# Side-chain changes in a minibinder against a bacterial DUF1997 protein

A loop phenylalanine marks one end of the binding site on this bacterial DUF1997 domain-containing protein. The site also takes in a strand edge and a helix bearing leucines and basic residues. All structures and binding outcomes here were computed, and none was checked by experiment.

Target sequence: MQVHRSHALAVQLPDASLAQLQRYLSQPARPMKALLNRKKVEQLEDGRFLYVSRPYQLLNVQLQPEVVFRTHWDGAQLSIVFEDCKIDGLGQLQGPAEFQCQAWIRPEQERLIARADLSLELSPRGAGAFLPKPLLHRTGDLALSLVMDRLEKRCRNGLMKGALKWVARHP

Starting binder, 82 residues: SRKAKIKEEFRLLRREARRKVRRGEMTGDQAIEFYRKAHELKNEAGDDDDDDDDDEVVNLADYFTDEEVEEMRRQLREARAQ

Predicted structure:
């Protein structure tokens, strides 16, 4: 059982040239820390980043996902791919879902274009096994909506502010 | 303080939206959109640190009706009894 969400947006960056934005994205730590919160992102080797997400709670269960993203700058766009997730708070239970993410950020004259494709494969045997399938599906769909809303907010506020500050310092 | 007044207004808006969701007058997705728009207005009116929001617990039950939450509780009780 799968749920999917896709979203694209443009972050307007007045007076930022394509060349400046290409340089900004060419070191993935800049956009990743701006997008995901510098205080909760650890840079790993090989273009990877560890992000400690917000805690999520349903009834008396609280989970805090720790997510590894792998990034790659190919000269034209920054690719961001989900690699791994460890969920603190499950004990010995199997997680309720397997998360997937493919995203990219592409520079253009005076803007960044961002897109994310998120999905969850919902597990009827893990921590979500107590839910009937319709409720499990709606919970997964809601969870993806909340994740996507958070990513949009971070793009509009965190990534924009980070890029503008960087561009102002690197004419 | 202006910052404290803005925080109180946002808290009251969130409380009202949660009440509507619990009563079935607003869906969970509508509540998410409402919070997004309110947050954008808060950013335009003053400084807002989105990094602080990243420490708050997201309670998923806030996005379901009371009937839906009660059904989830019933299912959990049945699962534990088996």
């Amino acid at each position: 059982m799968q749920v999917h969400r896709s979203h694209a947006l443009a972050v307007q960056l007045p007076d930022a040239s394509l060349a400046q934005l290409q340089r900004y994205l060419s070191q993935p730590a800049r956009p990743m820390k701006a997008l995901l919160n510098r205080k909760k992102v650890e840079q790993l080797e090989d273009g990877r980043f560890l992000y400690v997400s917000r805690p999520y709670q349903l009834l008396n269960v609280q989970l805090q996902p720790e997510v590894v993203f792998r990034t790659h700058w190919d000269g034209a766009q920054l690719s961001i791919v989900f690699e791994d997730c460890k969920i603190d708070g499950l004990g010995q239970l199997q997680g309720p879902a397997e998360f997937q993410c493919q995203a990219w950020i592409r520079p253009e004259q005076e803007r960044l274009i961002a897109r994310a494709d998120l999905s969850l494969e919902l597990s009827p045997r893990g921590a979500g096994a107590f839910l009937p399938k319709p409720l499990l599906h709606r919970t997964g769909d809601l969870a993806l909506s909340l994740v996507m809303d958070r990513l949009e907010k971070r793009c509009r506020n965190g990534l924009m502010k980070g890029a503008l500050k960087w561009v102002a310092r690197h004419p | 303080s202006r910052k404290a007044k803005i925080k109180e207004e946002f808290r009251l808006l969130r409380r009202e939206a949660r009440r509507k969701v619990r009563r079935g007058e607003m869906t969970g997705d509508q509540a998410i959109e409402f919070y997004r728009k309110a947050h954008e207005l808060k950013n335009e009116a003053g400084d807002d640190d989105d990094d602080d929001d990243d420490d708050e617990v997201v309670n998923l039950a806030d996005y379901f009706t009371d009937e839906e939450v009660e059904e989830m509780r019933r299912q959990l009780r049945e699962a534990r009894a088996q």

Each step altered the binder and was compared with the working design, the best one up to that point.

## 1. N43I/D53E/A61L

With N43I/D53E/A61L, predicted affinity increased, and this became the working design. Binder Asp53 had paired with target Lys153; the longer glutamate also reached Arg54 and Arg150. Leu61 packed against target Leu58 and Leu59, which alanine had done little to cover. These gains may have outweighed the lost hydrogen bond from binder Asn43 to target Asn157.

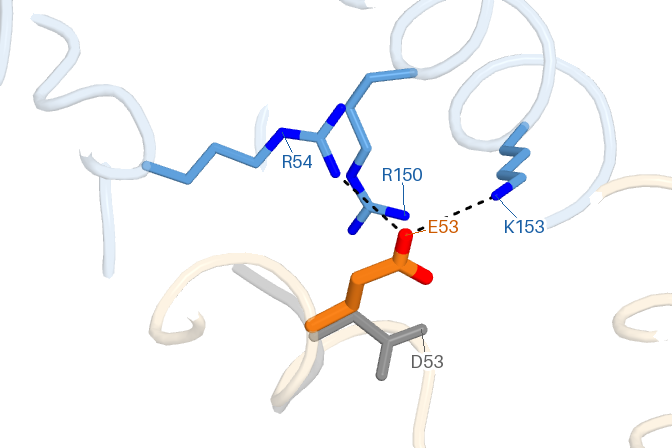
D53E is shown with the old side chain in gray, the new one in orange, and target Arg54, Arg150 and Lys153 in blue. Throughout, dashed lines are the polar contacts of just the one model drawn; the text counts only contacts that most of the models share.

## 2. R36P/E53D/E56A

Computed binding went down with R36P/E53D/E56A, which was discarded. Shortening binder Glu53 left it paired only with target Lys153. Proline removed the salt bridge from binder Arg36 to target Asp149 and may have strained its helix. Position 56 remained peripheral.

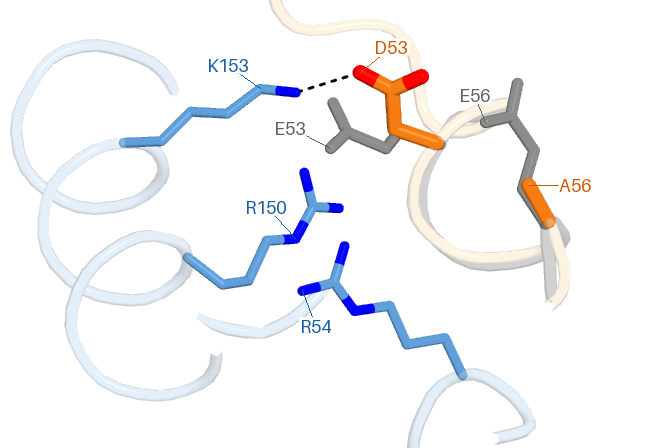
E53D and E56A are shown with target Arg54, Arg150 and Lys153.

## 3. E53K/V58L/E71R

E53K/V58L/E71R decreased predicted affinity and was not kept. Lysine at binder position 53 forfeited the salt bridges to the target's basic patch, and Arg71 lost glutamate's packing on target Leu135. Binder Leu58 preserved the backbone pairing and additionally reached target Leu146, apparently too little compensation.

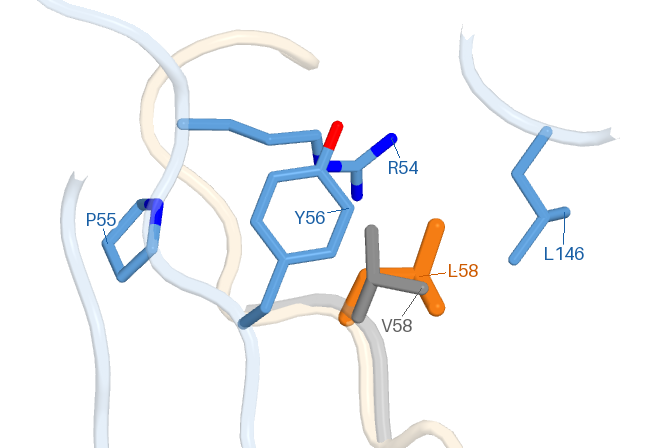
V58L is shown with target Arg54, Pro55, Tyr56 and Leu146.

## 4. H39F/D50I/Q75W

After H39F/D50I/Q75W, computed binding was about the same, so the working design stood. Binder Phe39 lay against target Lys153, as histidine had. Ile50 traded salt bridges for packing on target Lys153 and Arg154, while Trp75 spread across the target loop around Phe130. Lost charge pairs may have offset the added contact.

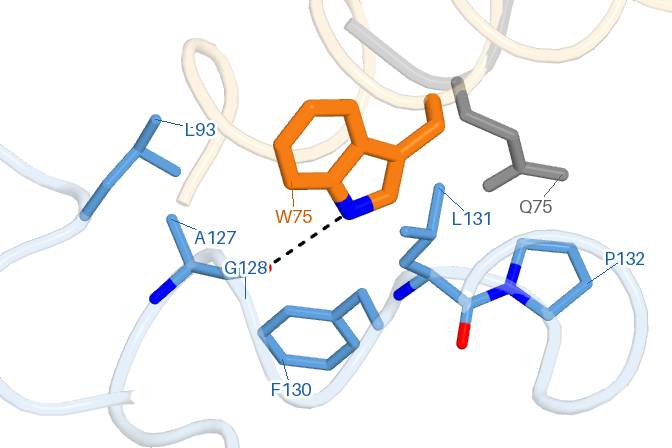
Q75W is shown with target Leu93, Ala127, Gly128, Phe130, Leu131 and Pro132.

## 5. Y63K/E68A/M72F

Y63K/E68A/M72F sharply decreased predicted affinity and was dropped. The variant could not be placed reliably on the target, so only its former contacts offer clues. Binder Tyr63 had covered target Leu142 and Leu146, a poor setting for a charge. Glu68 had paired with target Arg138, and Met72 had fitted against Leu131 and Leu135.

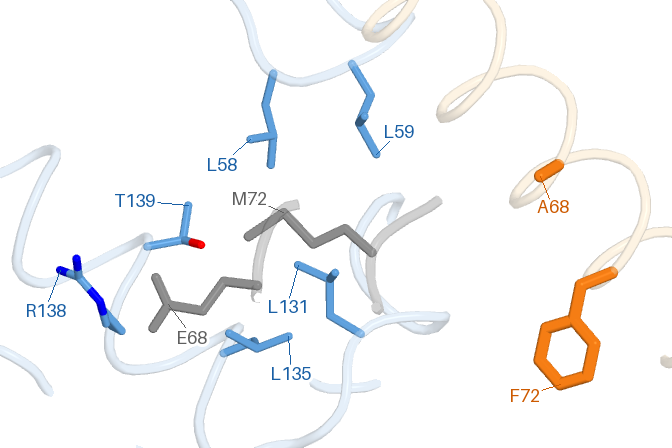
M72F and E68A are overlaid on the earlier pose near target Leu131, Leu135 and Arg138.

## 6. I32R/D50I/V57I

Computed binding went up with I32R/D50I/V57I, and all three changes were carried forward. Binder Arg32 retained packing on target Ser145 and Leu146 and formed a salt bridge with Asp149, a fitting use of its long stem and charged tip. Ile50 gave up its salt bridges but kept the backbone hydrogen bond to target Arg150 and packed against Lys153, Arg154 and Asn157. Ile57 extended from target Pro55 to Gln62.

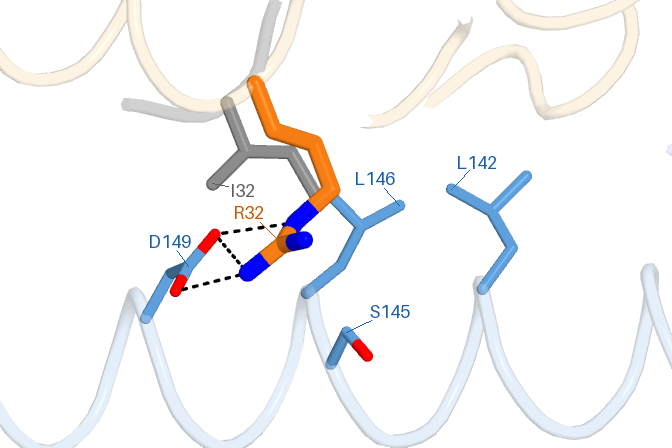
I32R is shown with target Leu142, Ser145, Leu146 and Asp149.

## 7. E33A/H39F/D52P

For E33A/H39F/D52P, predicted affinity fell steeply, no dependable pose emerged, and the set was rejected. Binder Glu33 and Asp52 had made little or no target contact, and Phe39 had been accommodated in step 4. The contacts therefore did not explain the loss, though proline may have distorted the binder's acidic helix.

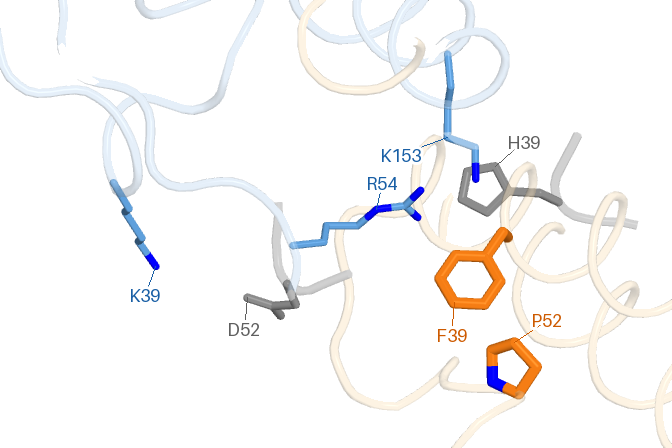
H39F and D52P are overlaid on the earlier pose with target Lys39, Arg54 and Lys153.

## 8. Y35N/H39F/L76F

Y35N/H39F/L76F produced a large increase in predicted affinity and became the working design. Binder Phe39 packed on target Asn157 as well as Lys153. Phe76 kept leucine's partners, target Leu59 and Phe130, and its ring may have filled that hydrophobic space better. Position 35 had no steady target contact before or after. These modest differences did not fully explain the gain, and no single change could be credited.

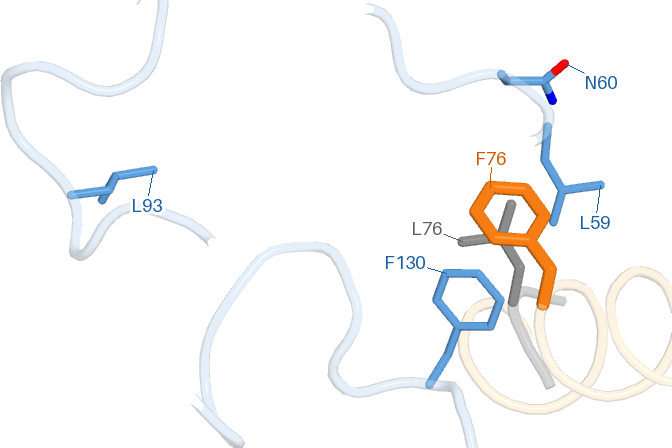
L76F is shown with target Leu59, Asn60, Leu93 and Phe130.

## 9. F39D/N59Q/A79Y

With F39D/N59Q/A79Y, computed binding went down, and the changes were set aside. Binder Asp39 formed a salt bridge with target Lys153 but lost the ring's contact with Asn157, suggesting that coverage mattered more than charge here. Tyr79 added target Ala129 to its Phe130 contact, while binder position 59 still only grazed Gln57.

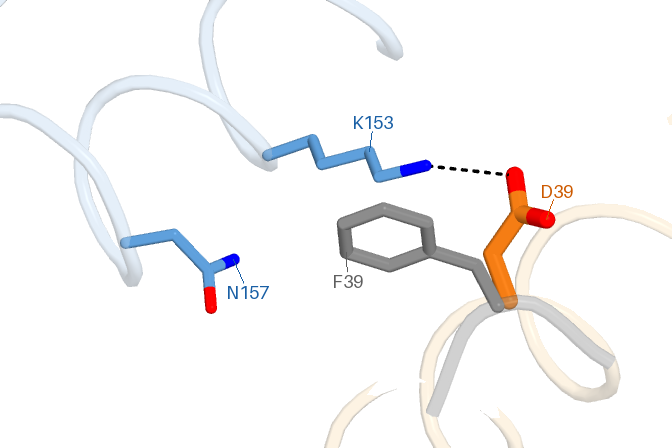
F39D is shown with target Lys153 and Asn157.

## 10. I43L/E53H/E68K

Predicted affinity decreased greatly with I43L/E53H/E68K, which was not retained. Binder His53 lost the salt bridges to target Arg150 and Lys153. Lys68 packed on target Leu135 but could not pair with Arg138. Removing these acids probably cost more than Leu43 gained against target Asn157.

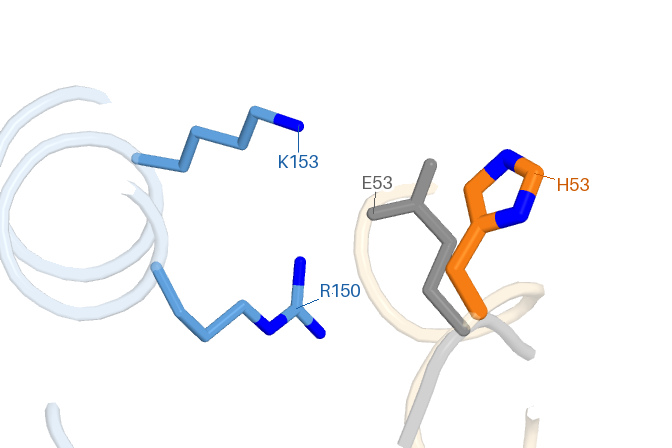
E53H is shown with target Arg150 and Lys153.

## 11. N59D/Y63I/F64L

N59D/Y63I/F64L sent computed binding far down, left the pose uncertain, and was discarded. Binder Tyr63 and Phe64 had together covered target Arg138, Thr139, Leu142 and Leu146. Smaller aliphatic side chains may have been unable to span that helix face. Binder Asn59 had been marginal.

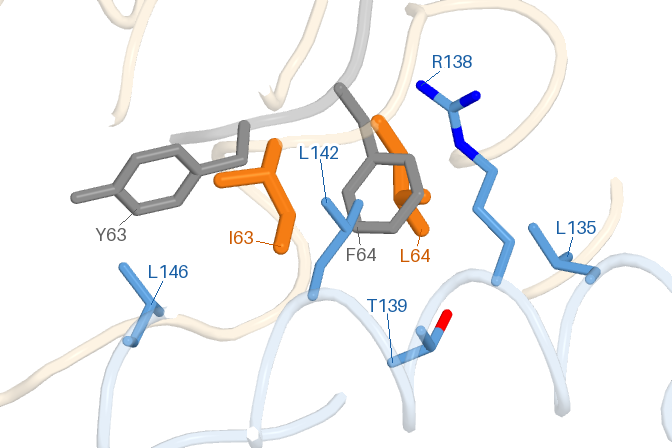
F64L and Y63I are shown with target Leu135, Arg138, Thr139, Leu142 and Leu146.

## 12. Y63K/E68D/F76I

Y63K/E68D/F76I also caused a large decrease in predicted affinity and was dropped, with no credible complex to inspect. Lysine again displaced the binder ring covering target Leu142 and Leu146. Asp68 kept its charge but had less reach toward target Arg138, and Ile76 offered less surface to Leu59 and Phe130.

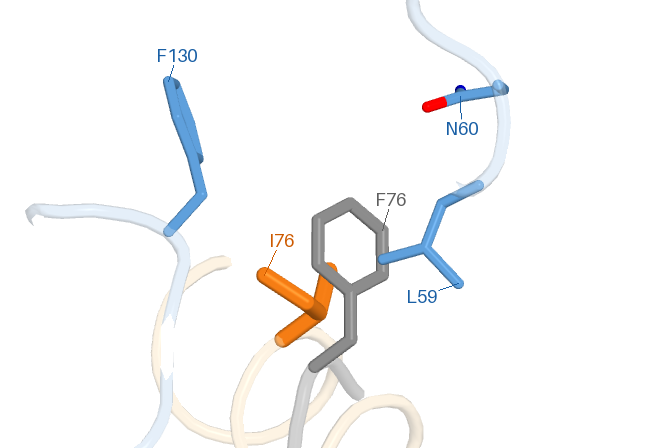
F76I is shown with target Leu59, Asn60 and Phe130.

## 13. V58Q/N59A/L61V

Computed binding went down sharply for V58Q/N59A/L61V, and the working design was unchanged. No reliable pose was found. Binder Val58 had hydrogen-bonded through its backbone to target Pro55 and Gln57 while packing on Arg54 and Tyr56; polar glutamine may have suited this strand-like role less well. Val61 was shorter than the leucine that had reached target Leu58 and Leu59.

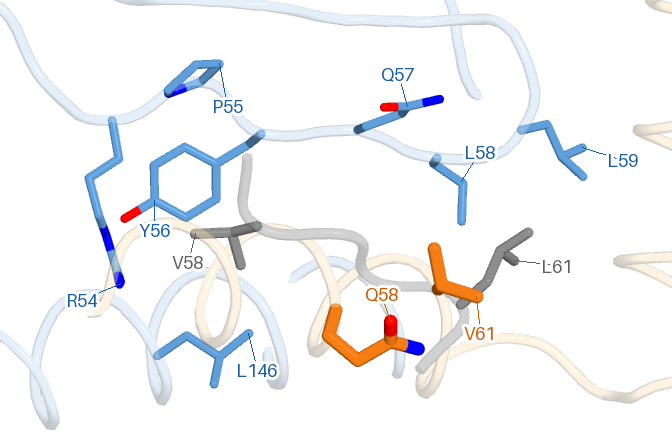
V58Q and L61V are overlaid on the earlier pose beside target Arg54 through Leu59 and Leu146.

## 14. I50S/D54W/F64V

With I50S/D54W/F64V, predicted affinity decreased steeply and the placement became unreliable, so the set was rejected. Binder Asp54 had linked target Asn37, Lys40, Arg150 and Arg154, a polar network poorly suited to bulky, uncharged tryptophan. Ser50 and Val64 also removed nonpolar surface that had faced the target helix.

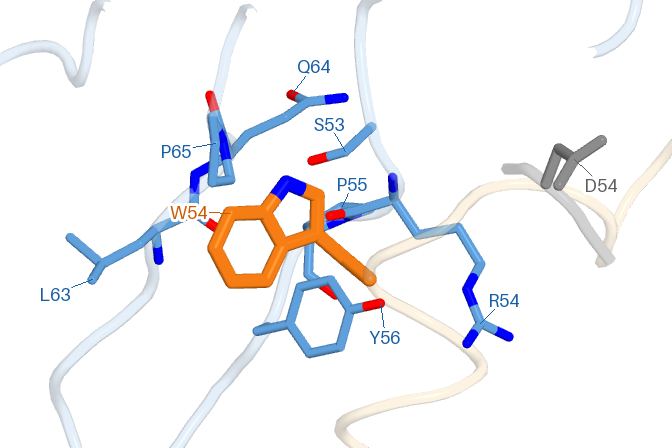
D54W is overlaid on the earlier pose near target Ser53, Arg54, Pro55 and Tyr56.

## 15. D48G/N59M/Q75K

D48G/N59M/Q75K lowered computed binding greatly, gave no trustworthy pose, and was not kept. Glycine removed the acid that had paired with target Lys161 and may have loosened the binder loop. Lys75 put a charge where glutamine had rested on target Phe130 and Pro132. The slight contact at binder position 59 offered little explanation.

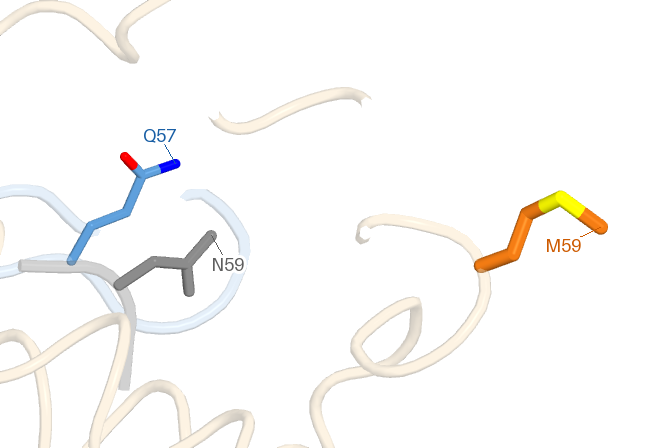
N59M is overlaid on the earlier pose beside target Gln57.

## 16. R36Y/Q75V/A79I

Predicted affinity decreased markedly with R36Y/Q75V/A79I, which was discarded. Binder Tyr36 hydrogen-bonded to target Glu152, which arginine had only brushed, and packed on Asp149 and Lys153. Val75 exchanged target Pro132 for Leu131, and Ile79 added Gln92 and Ala127. However, binder Leu60 lost target Leu142 and Ala143, so gains at the edges may have disturbed the central fit.

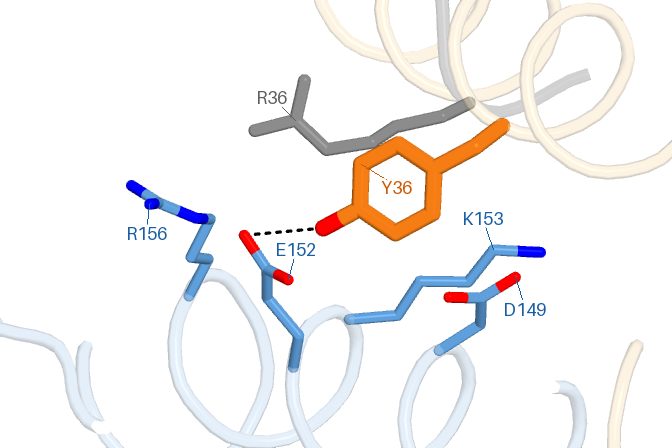
R36Y is shown with target Asp149, Glu152, Lys153 and Arg156.

## Final design and target preferences

The best design came from step 8 and combined I32R/Y35N/H39F/N43I/D50I/D53E/V57I/A61L/L76F. Its modeled interface was confident, and its predicted affinity was far above that of the start.

Final sequence: SRKAKIKEEFRLLRREARRKVRRGEMTGDQAREFNRKAFELKIEAGDDDIDDEDDEIVNLLDYFTDEEVEEMRRQFREARAQ

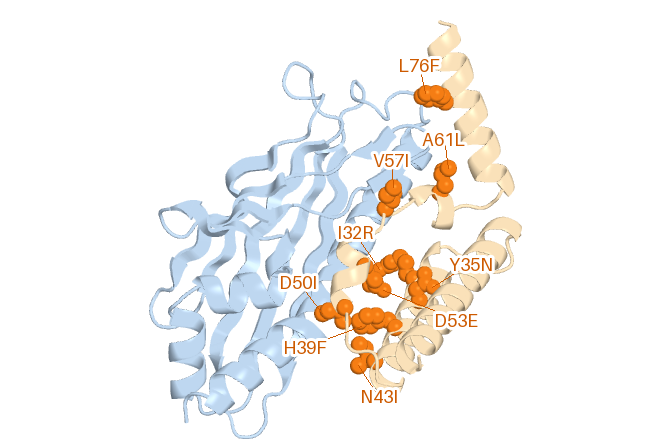
The final complex is shown with the target in pale blue, the binder in pale orange, and changed side chains as orange spheres.

Because changes came in groups, individual preferences remained inferences. The predictions favored acids at binder positions 48, 51, 53, 54 and 55, facing target Lys40, Arg150, Lys153, Arg154 and Lys161, with glutamate at 53. Binder Glu68 paired with target Arg138, and Arg32 with Asp149. Phenylalanine at binder position 39 and isoleucine at 50 suited the packing surface around target Asn157.

In the center, the predictions favored backbone pairing from binder Val58 and Leu60 to the target's Pro55–Gln57 edge, flanked by hydrophobic Ile57 and Leu61. Aromatic binder residues at 63 and 64 covered the helix around target Leu142, while Met72 met Leu131 and Leu135, and Phe76 met Leu59 and Phe130.

They disfavored sets that put proline in the binder helices, removed acids facing the basic patch, replaced the central aromatics, or added edge contacts at the expense of central packing.